Student: Here is a nanobody with its target, a DksA/TraR C4-type zinc finger protein from Intrasporangiaceae.

Target: MTLPVVSPRRETTTALADQLSALENTLQVQLDTLPFASEDGVAVAHRANVENNLQEVRLALRLHAEGRYGTCIRCADPIAGVRLEVRPWATRCVRCADRFGW

Starting nanobody: QVQLVESGGGSVQPGESLRLSCQASGRLSDITSMAWYRQAPGKQRELVARIESDGSTEYGDSAWGRFTISRDNTRNTVYLQMTSLNVEDTAVYYCNGKLKLPGYKGYLLGYWGRGTQVTVSS

Structure prediction before any mutation:
Amino acid sequence: MTLPVVSPRRETTTALADQLSALENTLQVQLDTLPFASEDGVAVAHRANVENNLQEVRLALRLHAEGRYGTCIRCADPIAGVRLEVRPWATRCVRCADRFGW
Amino acid sequence: QVQLVESGGGSVQPGESLRLSCQASGRLSDITSMAWYRQAPGKQRELVARIESDGSTEYGDSAWGRFTISRDNTRNTVYLQMTSLNVEDTAVYYCNGKLKLPGYKGYLLGYWGRGTQVTVSS
Repeated sequence: MTLPVVSPRRETTTALADQLSALENTLQVQLDTLPFASEDGVAVAHRANVENNLQEVRLALRLHAEGRYGTCIRCADPIAGVRLEVRPWATRCVRCADRFGW
Repeated sequence: QVQLVESGGGSVQPGESLRLSCQASGRLSDITSMAWYRQAPGKQRELVARIESDGSTEYGDSAWGRFTISRDNTRNTVYLQMTSLNVEDTAVYYCNGKLKLPGYKGYLLGYWGRGTQVTVSS
């Protein structure tokens, strides 16, 4: 009888999912307080920033649930740990992200 | 909350100079990195220049020797000095910043300005 080897899950990845979910909620609350439409270009840009950041956090949560967290979605290289420390919702490595500004 | 507002865009002729400004409306200590990107019609957005809080800079290929990024912490403003402009520099120029998030240890959130149009034509 051969048992599969089950690697222990990292405690930090579980705590990470909780932190990302808290950030998701924070950004959703911010978005809920913003007007749906404005003719002020600064206000439009602000709402877009909140929406774009929320979308990336949601993507990072999805990738984490799929076991793909920490791998650049553009080039498949590992995302540097120092980048994930300051941007745990990063879905691209620094090089790929530089084209898009994160 | 911090917002980034670009100014200084406009129409100029080839060979002329233009200075763009990006003013942060929040606390500058909450911004660790600021950059200029541009997007010409039909092209992908590209890095023009970046400046870190320690003053170090990085330039994209499009800026090669013609553009200078600088930071004035007393005015919460980052500048892009553009010289020897040509038609290929026509684009919307966007300011981008990495903002510290209150209540989250060490996290940096990306933030974009609305953009400012630069048009170079004779």

How does it sit?

Tutor: Numbering each chain sequentially, the binder's CDR3 lies across target L23, N53 and V86 through W89. Its framework meets target V42, H46 and F100, while R50 in CDR2 pairs with target D98. The structures are models, so every effect on binding is a prediction, not a measurement.

Student: What about Y104→W in CDR3? The tyrosine touches target L23 and hydrogen-bonds to T26 and the A22 backbone.

Tutor: Predicted affinity increases, making this the current lead. Tryptophan gives up both bonds but rests against target L23, T26 and L27. Its broader ring probably suits this largely nonpolar helix face.

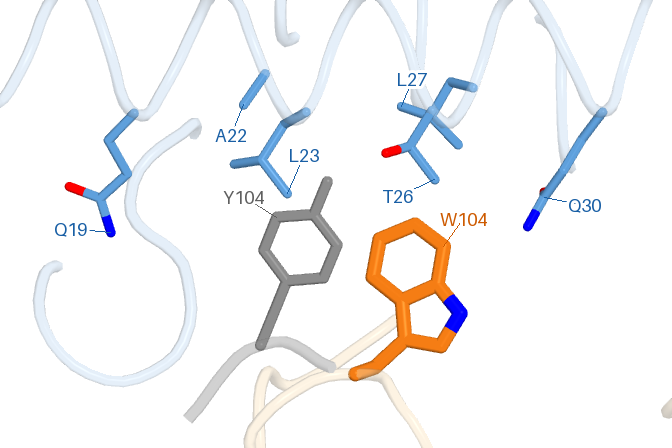
Y104→W near target L23, T26 and L27, with the old side chain gray, the new one orange and target residues blue. These views use one predicted model apiece and draw its polar contacts as dashes; the text goes by what most predictions agree on, which may be fewer bonds.

Student: And R50→I? The arginine has a salt bridge to target D98 and a hydrogen bond to its backbone.

Tutor: Predicted affinity decreases sharply, and no reliable binding mode emerges. Isoleucine can supply neither interaction, which suggests that this polar pairing anchors the binder.

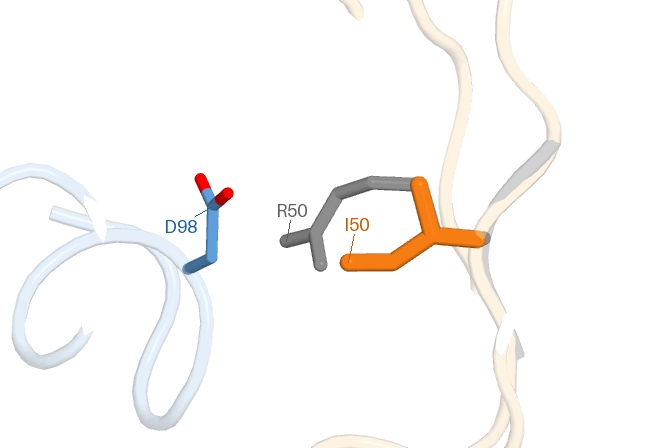
R50→I overlaid on the earlier pose, beside target D98.

Student: Y107→F/G110→I? In CDR3, Y107 hydrogen-bonds to target Q19 and contacts L23, V86, P88 and W89. G110 only grazes target N49, N53 and R87.

Tutor: This design is far inferior by the score, with no dependable placement. Phenylalanine lacks the hydroxyl for Q19 and isoleucine may crowd the target, but their effects cannot be separated.

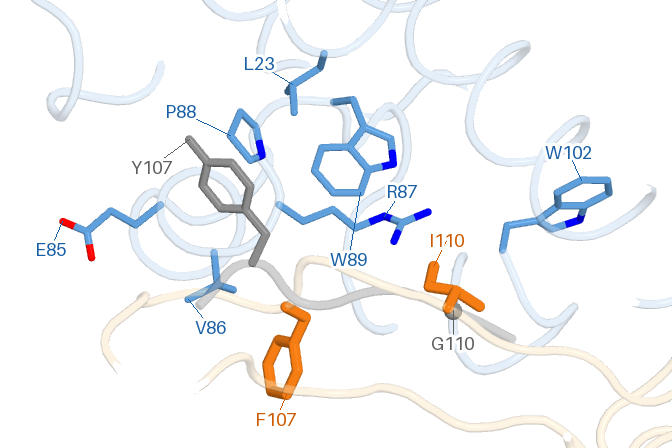
Y107→F/G110→I overlaid on the earlier pose, with target L23, R87, P88 and W89.

Student: What about Y107→F/L108→E? Besides Y107's contacts, L108 leans on target V86, and its backbone hydrogen-bonds to V86 and R87.

Tutor: Predicted affinity decreases greatly, and the pose is uncertain. The pair removes a hydroxyl and puts a charge beside a nonpolar valine; either might matter.

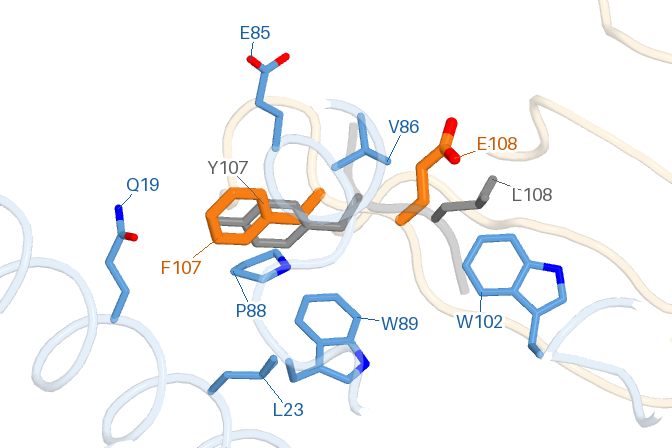
Y107→F/L108→E near target Q19, V86, P88 and W89.

Student: R50→V/Y107→D changes the binder's partners for target D98 and for the patch around P88. What happens?

Tutor: It is much inferior by the score and finds no convincing fit. Losing the arginine could be enough, judging from R50→I, although aspartate also removes the aromatic ring.

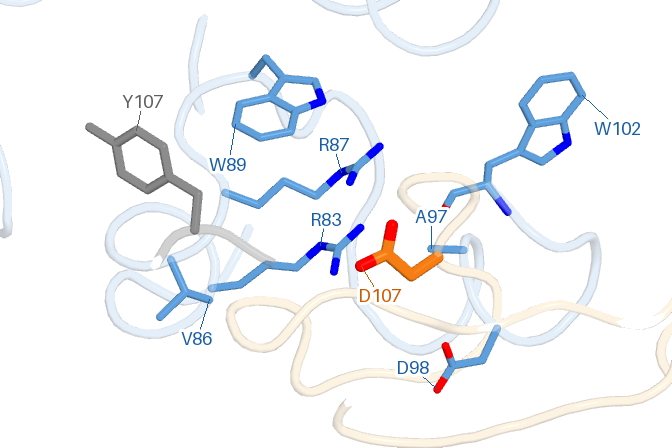
Y107→D from this pair, overlaid on the earlier pose, with target V86, R87 and W89.

Student: And G106→E/Y107→F? G106 just brushes target V86, next to the tyrosine that reaches Q19.

Tutor: Predicted affinity decreases steeply, leaving the arrangement unresolved. Glycine may allow a bend that glutamate resists, or the missing hydroxyl may be responsible. Y107→F has not appeared alone.

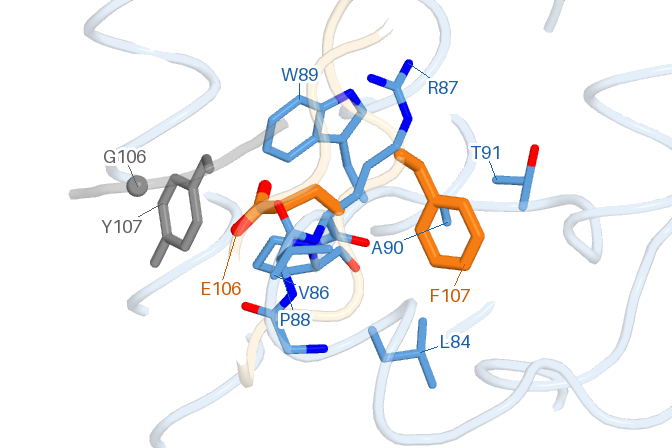
G106→E/Y107→F overlaid on the earlier pose, with target E85, V86, P88 and W89.

Student: How about L108→E by itself, replacing the leucine against target V86?

Tutor: By the score it is far inferior, without a trustworthy pose. Glutamate is poorly tolerated in this particular loop sequence, for reasons the contacts leave open. The earlier Y107→F/L108→E result therefore says little about phenylalanine.

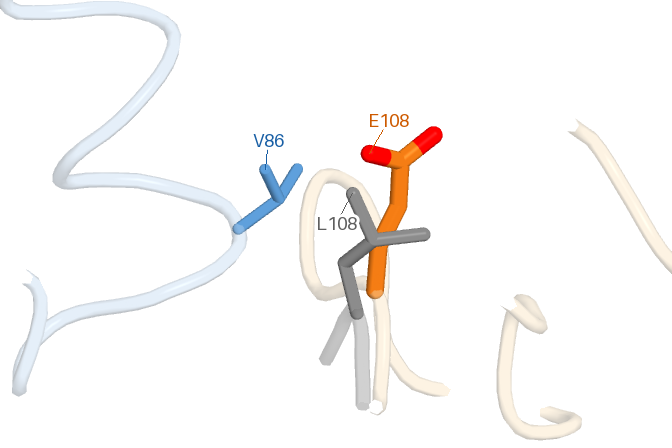
L108→E overlaid on the earlier pose, beside target V86.

Student: G110→F/Y111→G? The glycine lightly meets target N49, N53 and R87, while the tyrosine lies against N49.

Tutor: There is a large decrease in predicted affinity, and the binder has no clear position. Moving the ring one residue along may both crowd one site and empty the other.

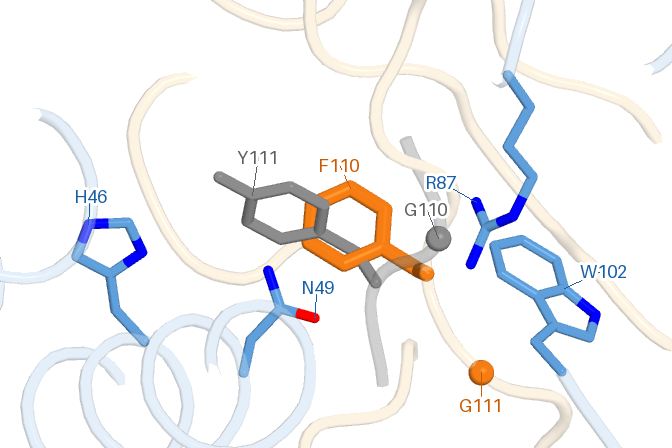
G110→F/Y111→G near target H46, N49, R87 and W102.

Student: What about L109→F? That CDR3 leucine sits against target W89.

Tutor: This design is superior by the score and becomes the current lead, keeping W104. Phenylalanine touches both W89 and N53 on the target, plausibly filling the space between them better. Binder V2 also gains a backbone hydrogen bond to target H46.

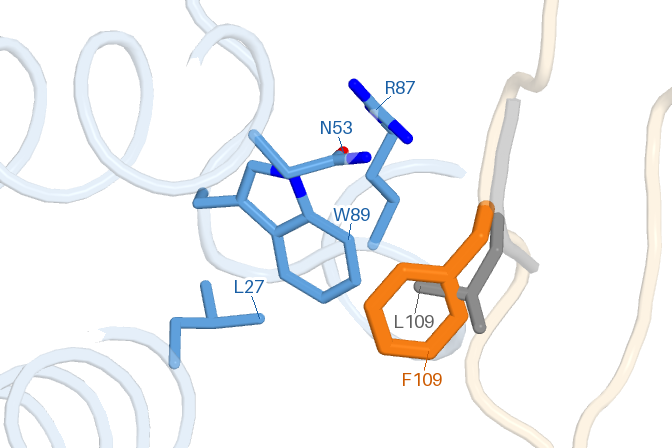
L109→F among target L27, N53, R87 and W89.

Student: R50→H/L108→Y? Those binder residues hold target D98 and V86, respectively.

Tutor: Predicted affinity decreases. Tyrosine preserves the leucine's contacts, but histidine scarcely reaches D98, and binder K98 loses its own salt bridge to that aspartate. Weaker charge pairing is the likely cost, though neither mutation is isolated.

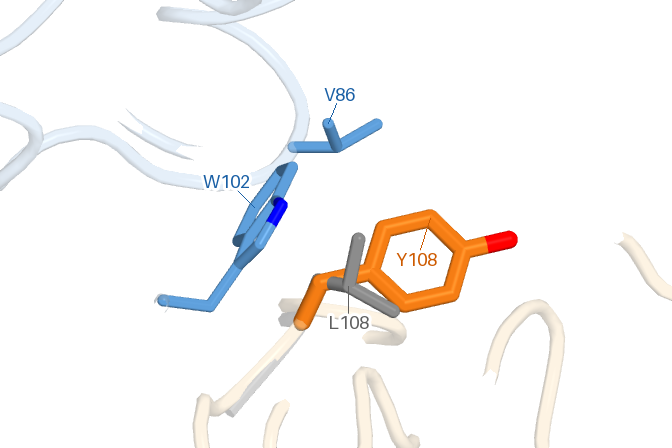
L108→Y from this pair, near target V86 and W102.

Student: L108→G/G110→A? The leucine lies along target V86, and the glycine skims N49, N53, R87 and W102.

Tutor: It is inferior by the score. Alanine touches target W102 and bonds to N53 through its backbone. However, G108 keeps only the bond to target R87, and binder K98's salt bridge disappears. Those losses probably outweigh the gains.

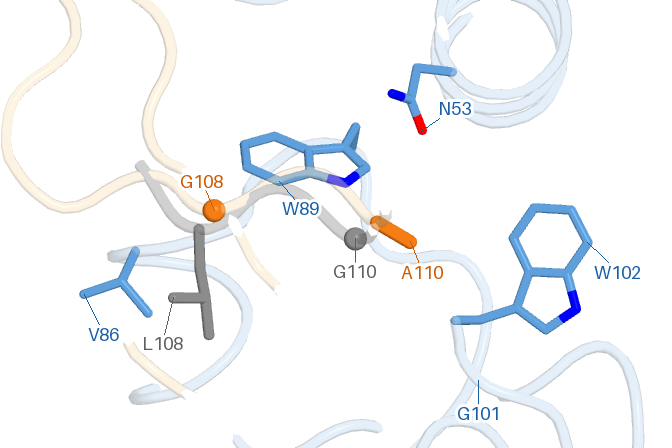
L108→G/G110→A near target N53, V86, W89 and W102.

Student: And K98→V/L108→S? That CDR3 lysine pairs with target D98, while the leucine covers V86.

Tutor: Predicted affinity decreases substantially, with no credible complex. Valine cannot form the salt bridge and serine offers V86 little surface, so both may contribute.

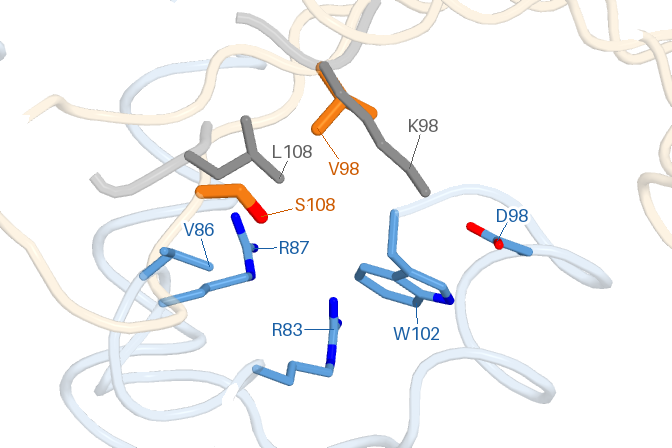
K98→V/L108→S overlaid on the earlier pose, with target R83, V86 and D98.

Student: Y107→H/F109→Y? Both existing rings touch target W89, with Y107 also bonding to Q19 and F109 meeting N53.

Tutor: The score puts it far below the current lead, and its placement is doubtful. Both replacements are aromatic but more polar, which may suit the surface around W89 poorly.

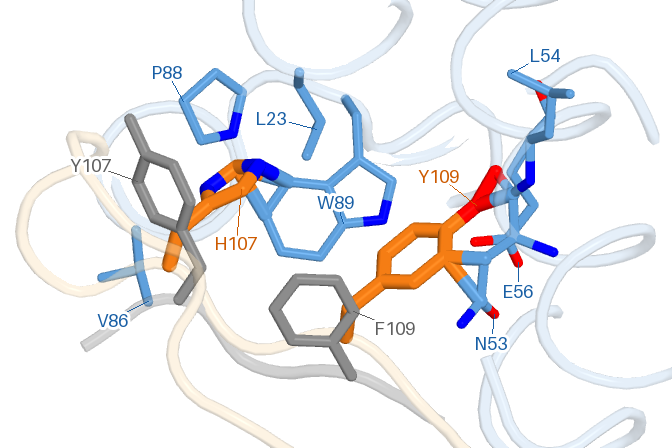
Y107→H/F109→Y near target L23, N53, P88 and W89.

Student: What of K98→R/F109→S, changing the lysine at target D98 and the ring between N53 and W89?

Tutor: Predicted affinity decreases heavily, and the model cannot settle on a pose. Keeping the positive charge is not enough here. Serine may leave a gap beside W89, or arginine may fit badly.

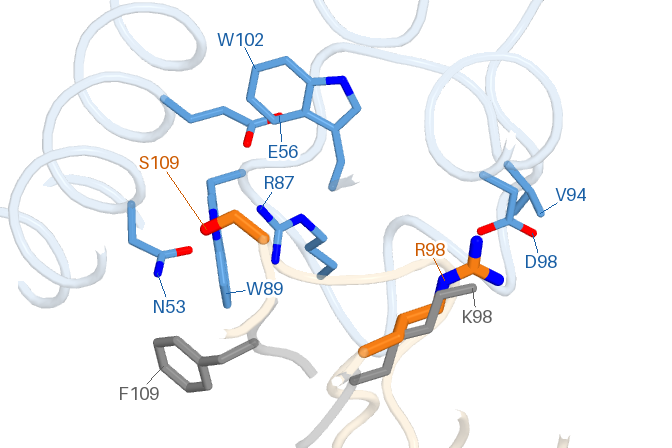
K98→R/F109→S overlaid on the earlier pose, with target N53, W89 and D98.

Student: And K98→L alone, at the salt bridge to target D98?

Tutor: It is far inferior by the score, with no reliable docking. Leucine retains bulk but no charge, suggesting that the lysine's pairing with D98 matters.

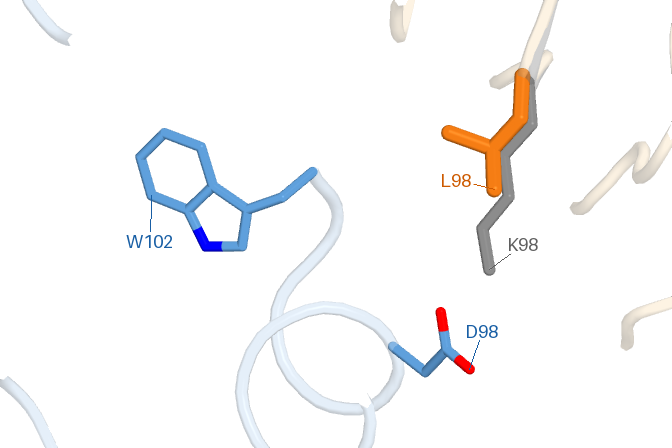
K98→L overlaid on the earlier pose, with target D98 and W102.

Student: Y107→L/F109→L? These rings currently span target Q19, N53, V86, P88 and W89.

Tutor: Predicted affinity decreases. The leucines maintain contact with N53, V86, P88 and W89, but the Q19 hydrogen bond is gone. That loss may count, as may undoing the favorable L109→F.

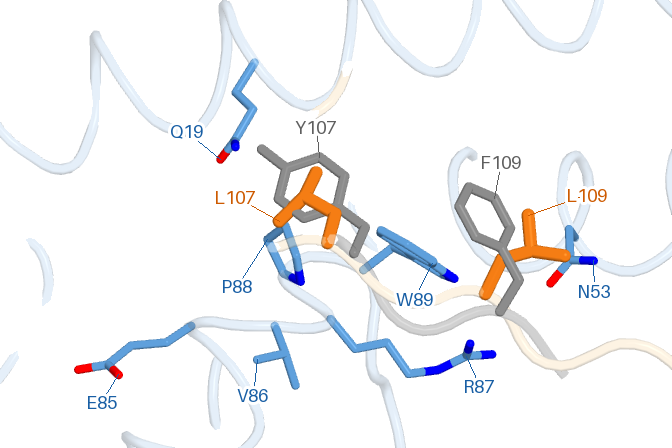
Y107→L/F109→L near target Q19, N53, P88 and W89.

Student: What about W104→Y/L108→E? The tryptophan covers target L23, T26 and L27, and the leucine rests on V86.

Tutor: Predicted affinity increases, and this becomes the current lead. Tyrosine keeps L23 and T26, while glutamate preserves the V86 contact and both backbone bonds. Binder G110 regains a backbone bond to target N53, though binder K98 now sits near the like-charged target R83. These contacts do not explain the gain. L108→E fared badly alongside W104 and L109, so its effect appears to depend on its neighbors.

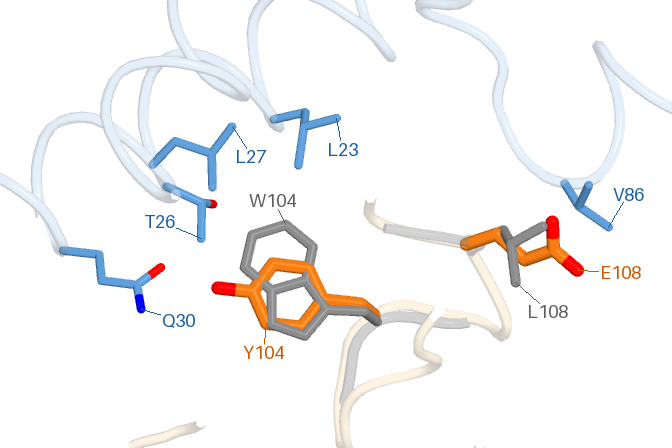
W104→Y/L108→E with target L23, T26, L27 and V86.

Student: Which design is best overall?

Tutor: That one, which differs from the start only by L108→E/L109→F. It is far superior to the start by the score, and its interface is modeled with confidence.

Final nanobody: QVQLVESGGGSVQPGESLRLSCQASGRLSDITSMAWYRQAPGKQRELVARIESDGSTEYGDSAWGRFTISRDNTRNTVYLQMTSLNVEDTAVYYCNGKLKLPGYKGYEFGYWGRGTQVTVSS

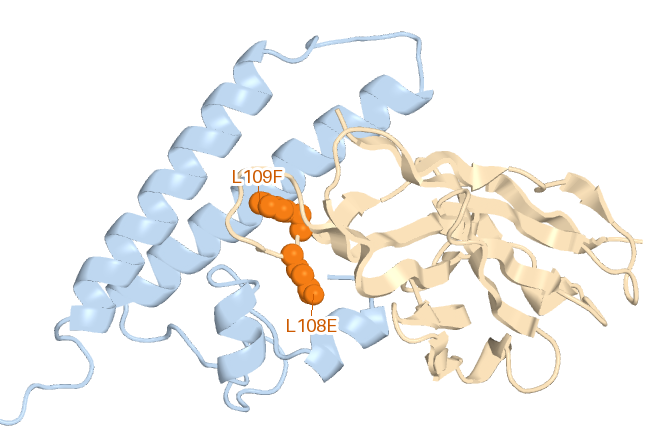
The final complex, with the target pale blue, the binder pale orange and side chains that differ from the start as orange spheres.

Student: So what does this target want from a binder?

Tutor: The predictions favor binder R50 and K98 paired with target D98, backed by framework Y37. They favor an aromatic residue at binder 104 against the L23 helix, and phenylalanine at 109 between target N53 and W89. Y107, bonding to target Q19 and covering P88 and W89, looks worth keeping, as do the small G106 and G110, though none was changed alone.

Binder 108 should keep its backbone bonds to target V86 and R87, with leucine or glutamate depending on the surrounding loop. The predictions argue against neutralizing 50 or 98, adding bulk at 110, or making 109 polar, although the last two rest on paired mutations.